Mutations in a minibinder against a DUF86 protein

The target is a DUF86 domain-containing protein from Bacteroidota.

Target sequence: MQRKLLKYILDIESVIEEIESIKKKTQNDFNLFSEDIIFQRAVERDLEIIGEAIRKMIEINPEIQITASKNIIGLRNIISHAYDSVEPEMLWGIIQKNIPVLADEIRKLKAG

Starting binder sequence: PSMPEQIKEITEEAKELFKQGNQTVALFYGMQQVKRKFKESLSMDAYKEYIKLALEEGMLDEEDVEEVEELARASVKRAQ

Computed backbone of the complex, before any changes:
């Protein structure tokens, strides 16, 4: 595995751990998540980091199988728009549905 | 335009994202636009119309409907 590819894998793992910590601190409860802008901003930043890392990994190896990549890269692009803030529901949808799948796929890539 | 017509327009916008392979982003982009379109008049009727169309278009799987409806209810409560 290329050294740069492993670096992005490890970065993604680290950021996923932060997202899981946020889920735990909000008791996996959307209402608690939606009431605290600090958690929302942290998740926005975390997803931006993950989306950029995935994009870079695909540039290195276009054959990489990351099924959540289009959703996470798409969200990162929306976040970067200066006047279109992201609502908590969208952040929540990604961290509940796409992040667990990504975590499994990253684990497999690391092992391979 | 009527509420169903407004929801149909929002659904078509979300569907364009869905065509790009962004199922989750497309679904919640539409949820976001419903919230922003109706603001203080936001209702479960509007969300249920969107959810119906999202199911028909394949942007939402039936197994996820209950979770999405709960998020919609939370948004309606916060708007009131």
């Amino acid at each position: 595995m290329q050294r740069k590819l492993l670096k992005y894998i490890l970065d993604i793992e680290s950021v996923i751990e932060e997202i899981e910590s946020i889920k735990k601190k909000t008791q996996n409860d959307f209402n608690l998540f939606s009431e605290d802008i600090i958690f929302q901003r942290a998740v926005e930043r975390d997803l931006e980091i993950i989306g950029e890392a995935i994009r870079k990994m695909i540039e290195i190896n276009p054959e990489i199988q990351i099924t959540a990549s289009k959703n996470i890269i798409g969200l990162r692009n929306i976040i970067s728009h200066a006047y279109d803030s992201v609502e908590p529901e969208m952040l929540w949808g990604i961290i509940q549905k796409n992040i667990p799948v990504l975590a499994d796929e990253i684990r497999k890539l690391k092992a391979g | 335009p009527s509420m169903p017509e407004q929801i149909k327009e929002i659904t078509e916008e979300a569907k364009e994202l869905f065509k790009q392979g962004n199922q989750t982003v497309a679904l919640f982009y539409g949820m976001q636009q419903v919230k922003r379109k109706f603001k203080e008049s936001l209702s479960m009727d509007a969300y249920k119309e969107y959810i119906k169309l999202a199911l028909e278009e394949g942007m939402l799987d039936e197994e996820d409907v209950e979770e999405v409806e709960e998020l919609a209810r939370a948004s309606v409560k916060r708007a009131q």

All structures and binding outcomes here are computed predictions, not measurements.

1. Problem: What does Val76→Ile, in the binder's fourth helix, do to the starting design? Solution: It brings a large predicted gain, and this mutant becomes the parent sequence. The starting design cannot be placed reliably on the target, whereas the mutant can. Yet Ile76 makes no consistent contact with the target, so contacts do not explain the gain. The extra methyl group may improve the binder's internal packing.

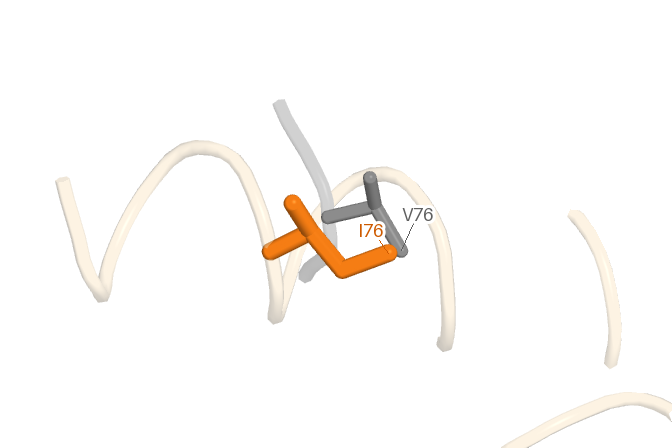
Val76→Ile, with the old side chain gray and the new one orange; target residues, blue in other close-ups, are too distant to appear. Each close-up shows one of several predicted models, with close polar atoms joined by dashes; a bond that most other predictions lack is treated as absent in the text.

2. Problem: How does Thr24→Trp, in the binder's second helix, fare? Solution: Predicted binding is weaker. Threonine rests against target Asn71, Gly93 and Ile94, and hydrogen-bonds to Asn98 and, through its backbone, to Asn71. Tryptophan instead lies against target Lys97, and binder Val25 loses its own backbone bond to Asn71. Salt bridges form elsewhere, but the site probably needs a small polar residue.

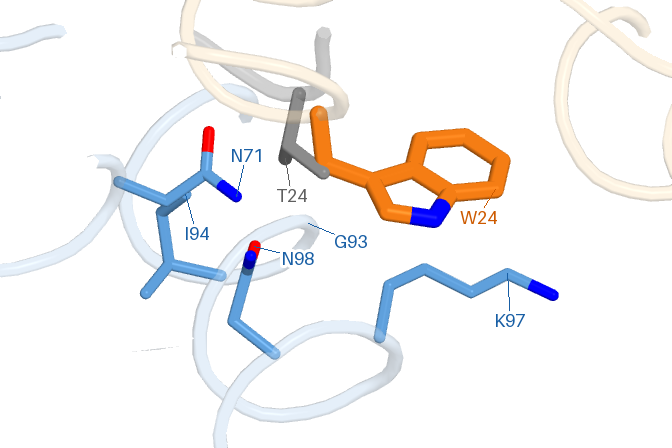
Thr24→Trp with target Asn71, Gly93, Ile94, Lys97 and Asn98.

3. Problem: What follows from Phe28→Asn, a turn further along that helix? Solution: The predicted loss is large. The phenyl ring covers target Glu89, Met90 and Gly93, and without it the binder has no dependable placement. A short amide presumably cannot replace that broad nonpolar surface.

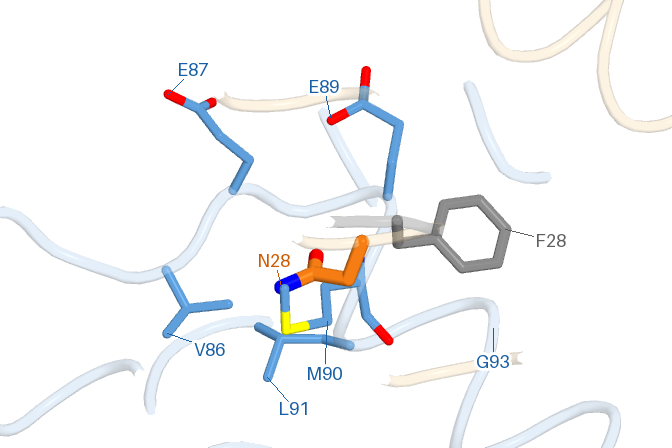
Phe28→Asn, laid onto the parent's pose, with target residues including Glu89, Met90 and Gly93.

4. Problem: What is the effect of Ser75→Thr in the binder's fourth helix? Solution: Predicted binding is greatly reduced. Serine only grazes target Glu89, yet the mutant's position on the target becomes uncertain. So slight a contact does not explain the loss; a β-branched side chain may fit poorly at this point in the helix.

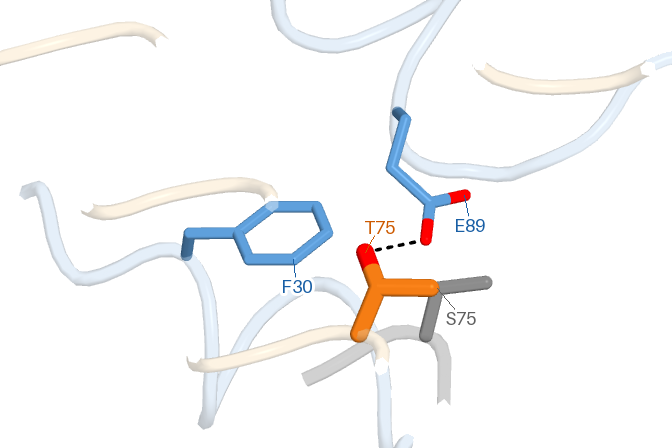
Ser75→Thr with target Phe30 and Glu89.

5. Problem: How does the binder respond to Gln20→Phe in its first helix? Solution: The predicted effect is strongly negative. Glutamine has only marginal contact with target Lys70, and with phenylalanine no reliable complex emerges. An aromatic ring may be ill suited to this polar edge, though the contacts leave the cause open.

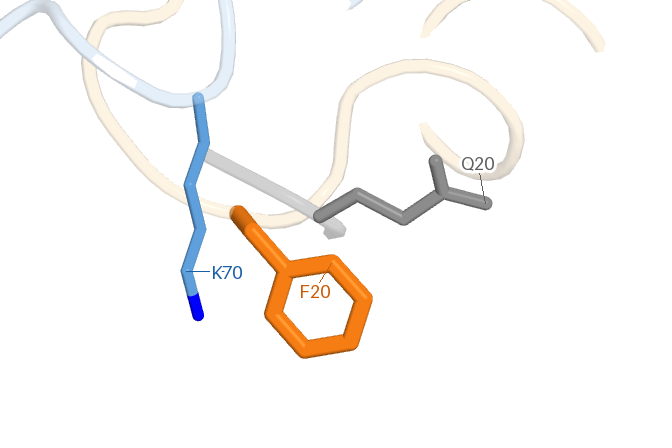
Gln20→Phe with target Lys70.

6. Problem: What about Gly21→Gln, in the binder loop that follows? Solution: Predicted binding is much weaker. Glycine just brushes target Lys70 and Asn71, and the mutant cannot be positioned with confidence. Glycine allows backbone angles that other residues disfavor, which this turn may need.

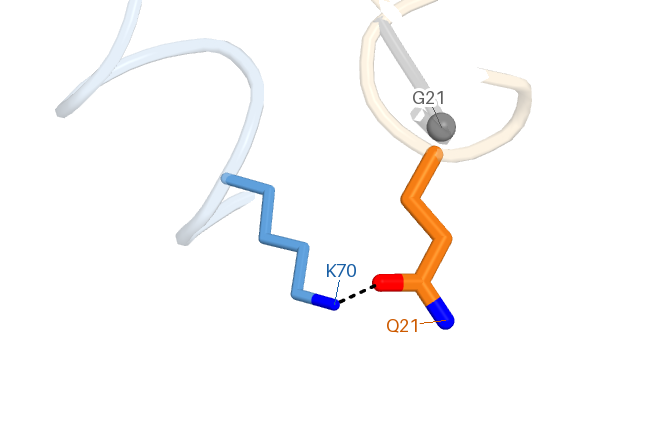
Gly21→Gln with target Lys70.

7. Problem: Where does Leu71→Phe, in the binder's fourth helix, leave the design? Solution: Predicted binding is essentially unchanged, and the parent sequence keeps leucine. Both side chains meet target Phe30 and Trp92, and the ring also reaches Glu89. However, binder Phe28 loses target Gly93, binder Ala74 loses target Phe30, and binder Arg36 loses its salt bridge to target Glu87. These changes plausibly cancel.

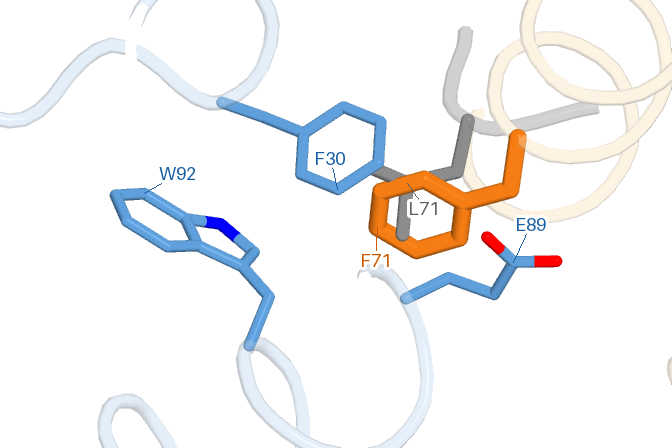
Leu71→Phe with target Phe30, Glu89 and Trp92.

8. Problem: What comes of Asn22→Met, in the loop before the binder's second helix? Solution: Predicted binding is improved, making this the new parent sequence. Asparagine only skims target Lys70, Asn71 and Gly74, while methionine settles against Lys70 and Gly74. Its flexible nonpolar chain probably suits lysine's hydrocarbon stem and the surface that glycine leaves open. The gain comes despite binder Leu71 losing contact with target Trp92.

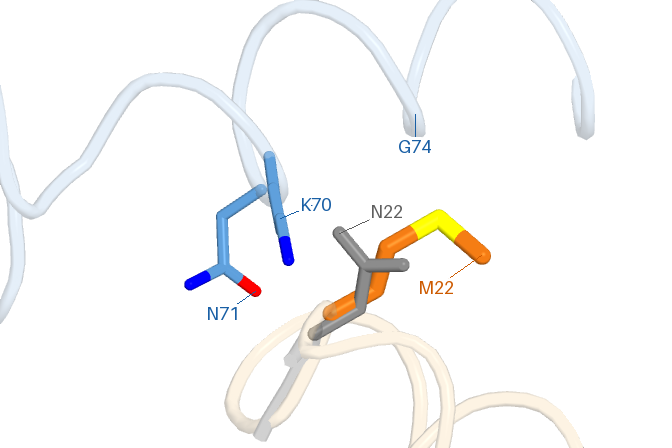
Asn22→Met with target Lys70, Asn71 and Gly74.

9. Problem: What happens when Phe18→Leu and Leu27→Phe, in the binder's first and second helices, come together? Solution: There is a predicted gain, and both mutations enter the parent sequence. Neither position has lasting contact with the target, before or after. Elsewhere, binder Asp61 and Glu63 gain salt bridges to target Lys97 and binder Leu71 regains target Trp92, while binder Val25 loses target Met90. Internal repacking may be responsible, but neither mutation can be credited alone.

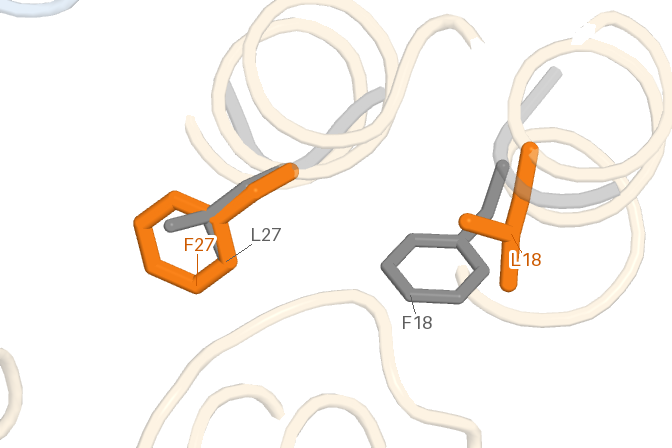
Phe18→Leu and Leu27→Phe, with no target residue near enough to draw.

10. Problem: How does Phe28→Asn behave in this parent sequence? Solution: Predicted binding is again far weaker. Of the ring's target partners, Glu89, Met90 and Gly93, asparagine keeps only Met90. Binder Val25 recovers Met90, but the fourth helix loses contacts with target Phe30, Ser34 and Trp92. The ring thus seems to help seat the wider interface.

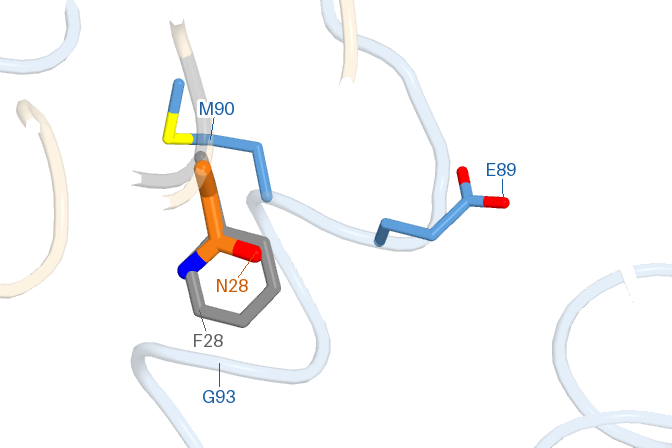
Phe28→Asn with target Glu89, Met90 and Gly93.

11. Problem: What does Asp64→Tyr do in the binder's fourth helix? Solution: The predicted effect is negative. Aspartate forms a salt bridge with target Lys97, whereas tyrosine merely leans on it, and binder Glu63 loses its bridge too. Binder Gln23 gains a hydrogen bond to that lysine, apparently too little to replace the paired charges.

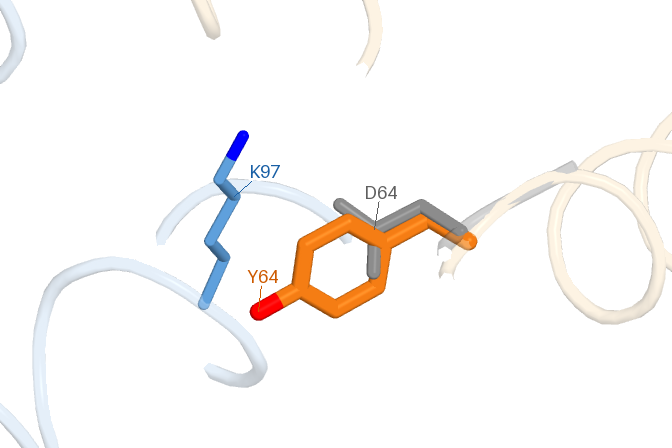
Asp64→Tyr with target Lys97.

12. Problem: What results from pairing Val25→Ala with Arg36→Met in the binder's second helix? Solution: A large predicted loss follows. Alanine keeps the backbone hydrogen bond to target Asn71 but gives up valine's packing against Asn71 and Ile78. Arginine forms salt bridges with target Asp84 and Glu87 and hydrogen-bonds to the Ser85 backbone; uncharged methionine finds no regular partner. Both mutations may contribute, and their shares cannot be separated.

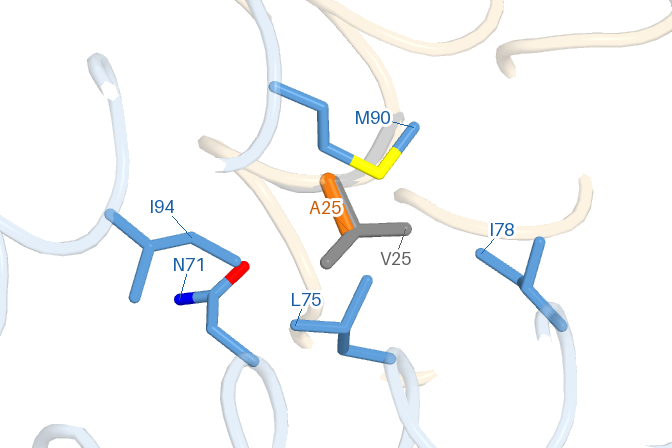
Val25→Ala with target Asn71, Leu75, Ile78, Met90 and Ile94.

13. Problem: How does Gln32→Phe, in the same helix, compare with the parent sequence? Solution: Predicted binding is reduced. Glutamine lies against target Glu87 and hydrogen-bonds to its backbone. Phenylalanine contacts target Tyr83 and Glu87 but cannot make that bond. Binder Arg36 also loses its packing against target Asp84, its bond to Ser85 and its bridge to Glu87, suggesting that the ring disturbs a polar network.

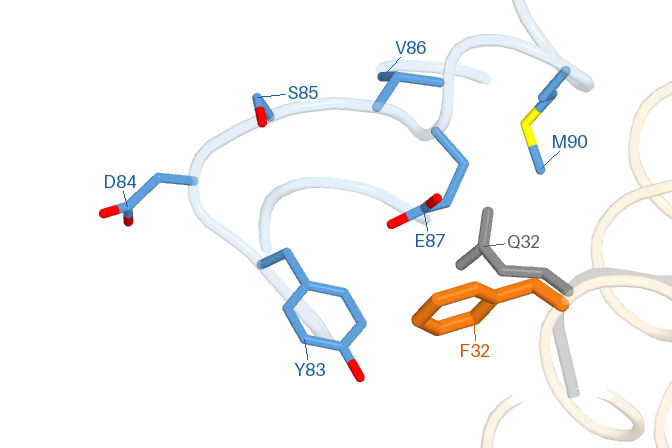
Gln32→Phe with target Tyr83, Asp84, Ser85, Val86, Glu87 and Met90.

14. Problem: What is the outcome of the single binder mutation Val25→Gln? Solution: Predicted binding is sharply reduced. Glutamine keeps valine's contacts with target Asn71 and Ile78, reaches Gly74 and Leu75, and adds hydrogen bonds to the Asn71 and Leu75 backbones. Binder Glu63, however, loses its bridge to target Lys97. The contacts alone do not explain so large a loss; burying an amide in valine's place may cost more than the new bonds return.

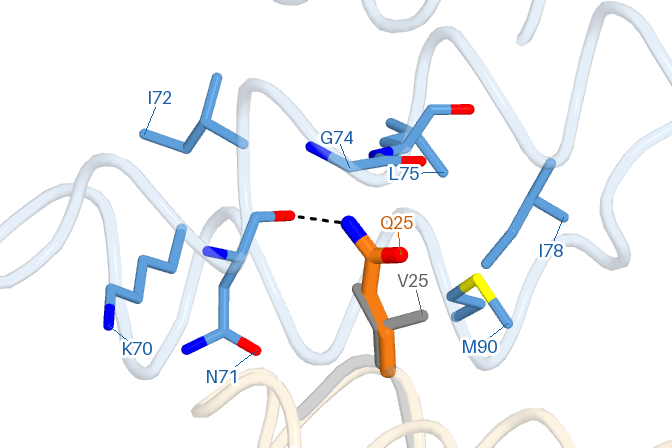
Val25→Gln with target residues including Asn71, Gly74, Leu75 and Ile78.

15. Problem: What follows from Ala74→Ile in the binder's fourth helix? Solution: The predicted effect is about neutral, so alanine stays. Isoleucine retains target Phe30 and adds Asn31, while binder Val25 reaches target Met90 and binder Arg78 bridges to target Glu35. There appears to be room for a larger side chain, but no clear reward.

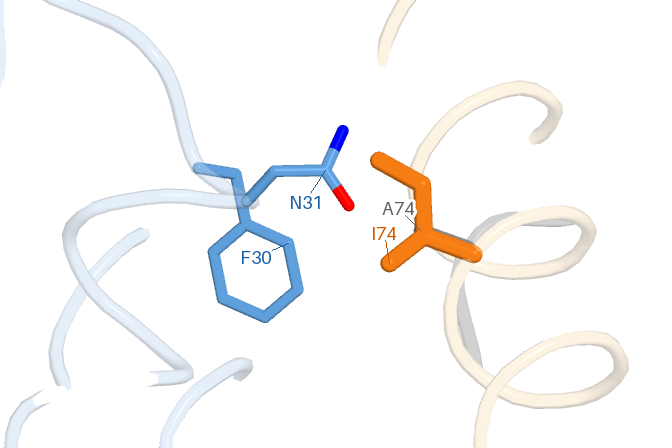
Ala74→Ile with target Phe30 and Asn31.

16. Problem: How do the binder mutations Gln20→Ile and Arg36→Ser fare together? Solution: They give a predicted loss. Isoleucine, like glutamine, hardly reaches target Lys70, while serine forfeits arginine's links to target Asp84, Ser85 and Glu87. Removing a positive charge beside this acidic loop is the likelier cause, although no mutant isolates it.

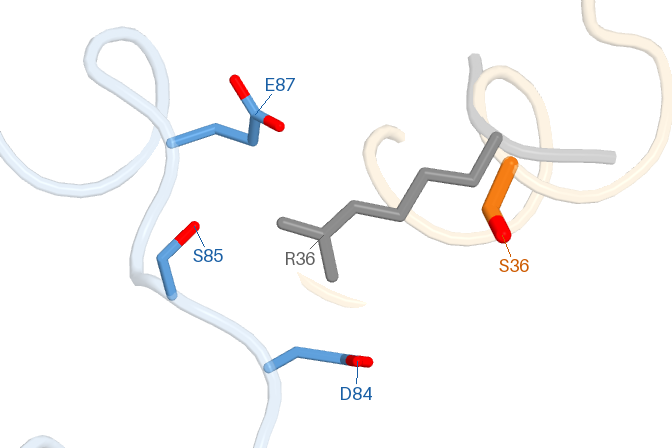
Arg36→Ser with target Asp84, Ser85 and Glu87.

17. Problem: What does Phe28→Ile do in the binder's second helix? Solution: Predicted binding is much weaker. Isoleucine holds target Glu89 and Met90 but misses Gly93, and binder Gln32 loses its bond to the target Glu87 backbone. A new salt bridge from binder Lys35 to target Glu89 does not compensate. Since asparagine also fares badly, the ring's reach and flat shape probably matter beyond its nonpolar character.

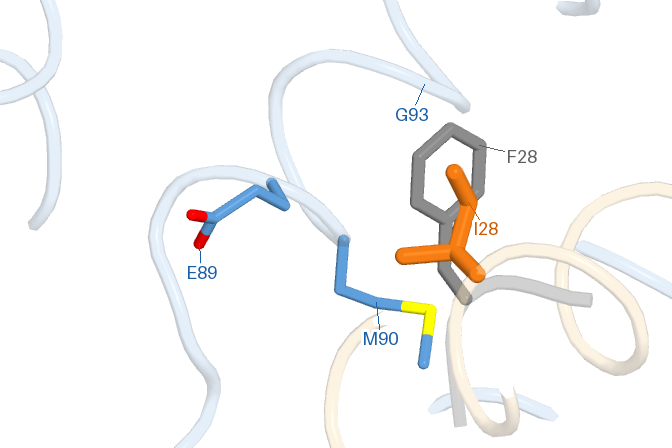
Phe28→Ile with target Glu89, Met90 and Gly93.

The best design overall is mutant 9, which carries Phe18→Leu, Asn22→Met, Leu27→Phe and Val76→Ile. Its interface is modelled with confidence, and its predicted binding is far stronger than the starting design's.

Final sequence: PSMPEQIKEITEEAKELLKQGMQTVAFFYGMQQVKRKFKESLSMDAYKEYIKLALEEGMLDEEDVEEVEELARASIKRAQ

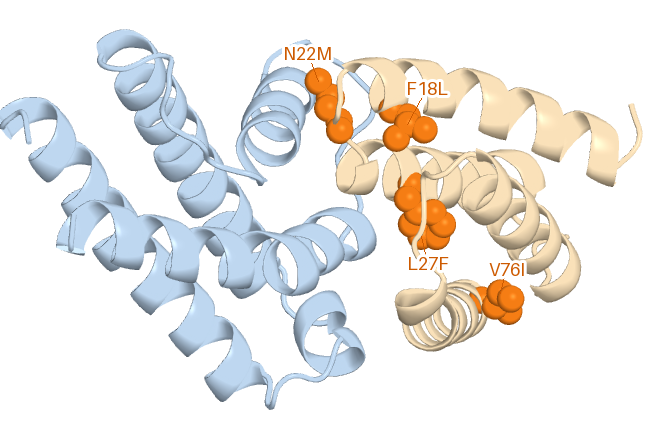
The final complex, with the target pale blue, the binder pale orange and side chains that differ from the start as orange spheres.

The predictions favor a binder whose second helix carries the interface. It has small, polar Thr24 by target Gly93, Ile94 and Asn98; compact, nonpolar Val25 against target Ile78; and aromatic Phe28 over target Glu89, Met90 and Gly93. The backbone of binder residues 23 to 25 hydrogen-bonds to target Asn71, and nearby binder Met22 supplies a flexible nonpolar chain for target Lys70 and Gly74.

Around this center, they favor complementary polar groups. Binder Gln32 bonds to the backbone of the target's Asp84–Glu87 loop, whose acids pair with binder Lys35 and Arg36. Binder Asp61, Glu63 and Asp64 pair with target Lys97, and binder Arg78 with target Glu89. Nonpolar binder residues 71 and 74 cover target Phe30 and tolerate more bulk without clear benefit. Away from the interface, the binder does best with Ile76 and the Leu18/Phe27 pair.

The predictions disfavor bulk at binder position 24, an amide at 25, loss of the ring at 28, and aromatic replacements at 20, 32 and 64. They also favor keeping Gly21, Ser75 and probably Arg36 in the binder.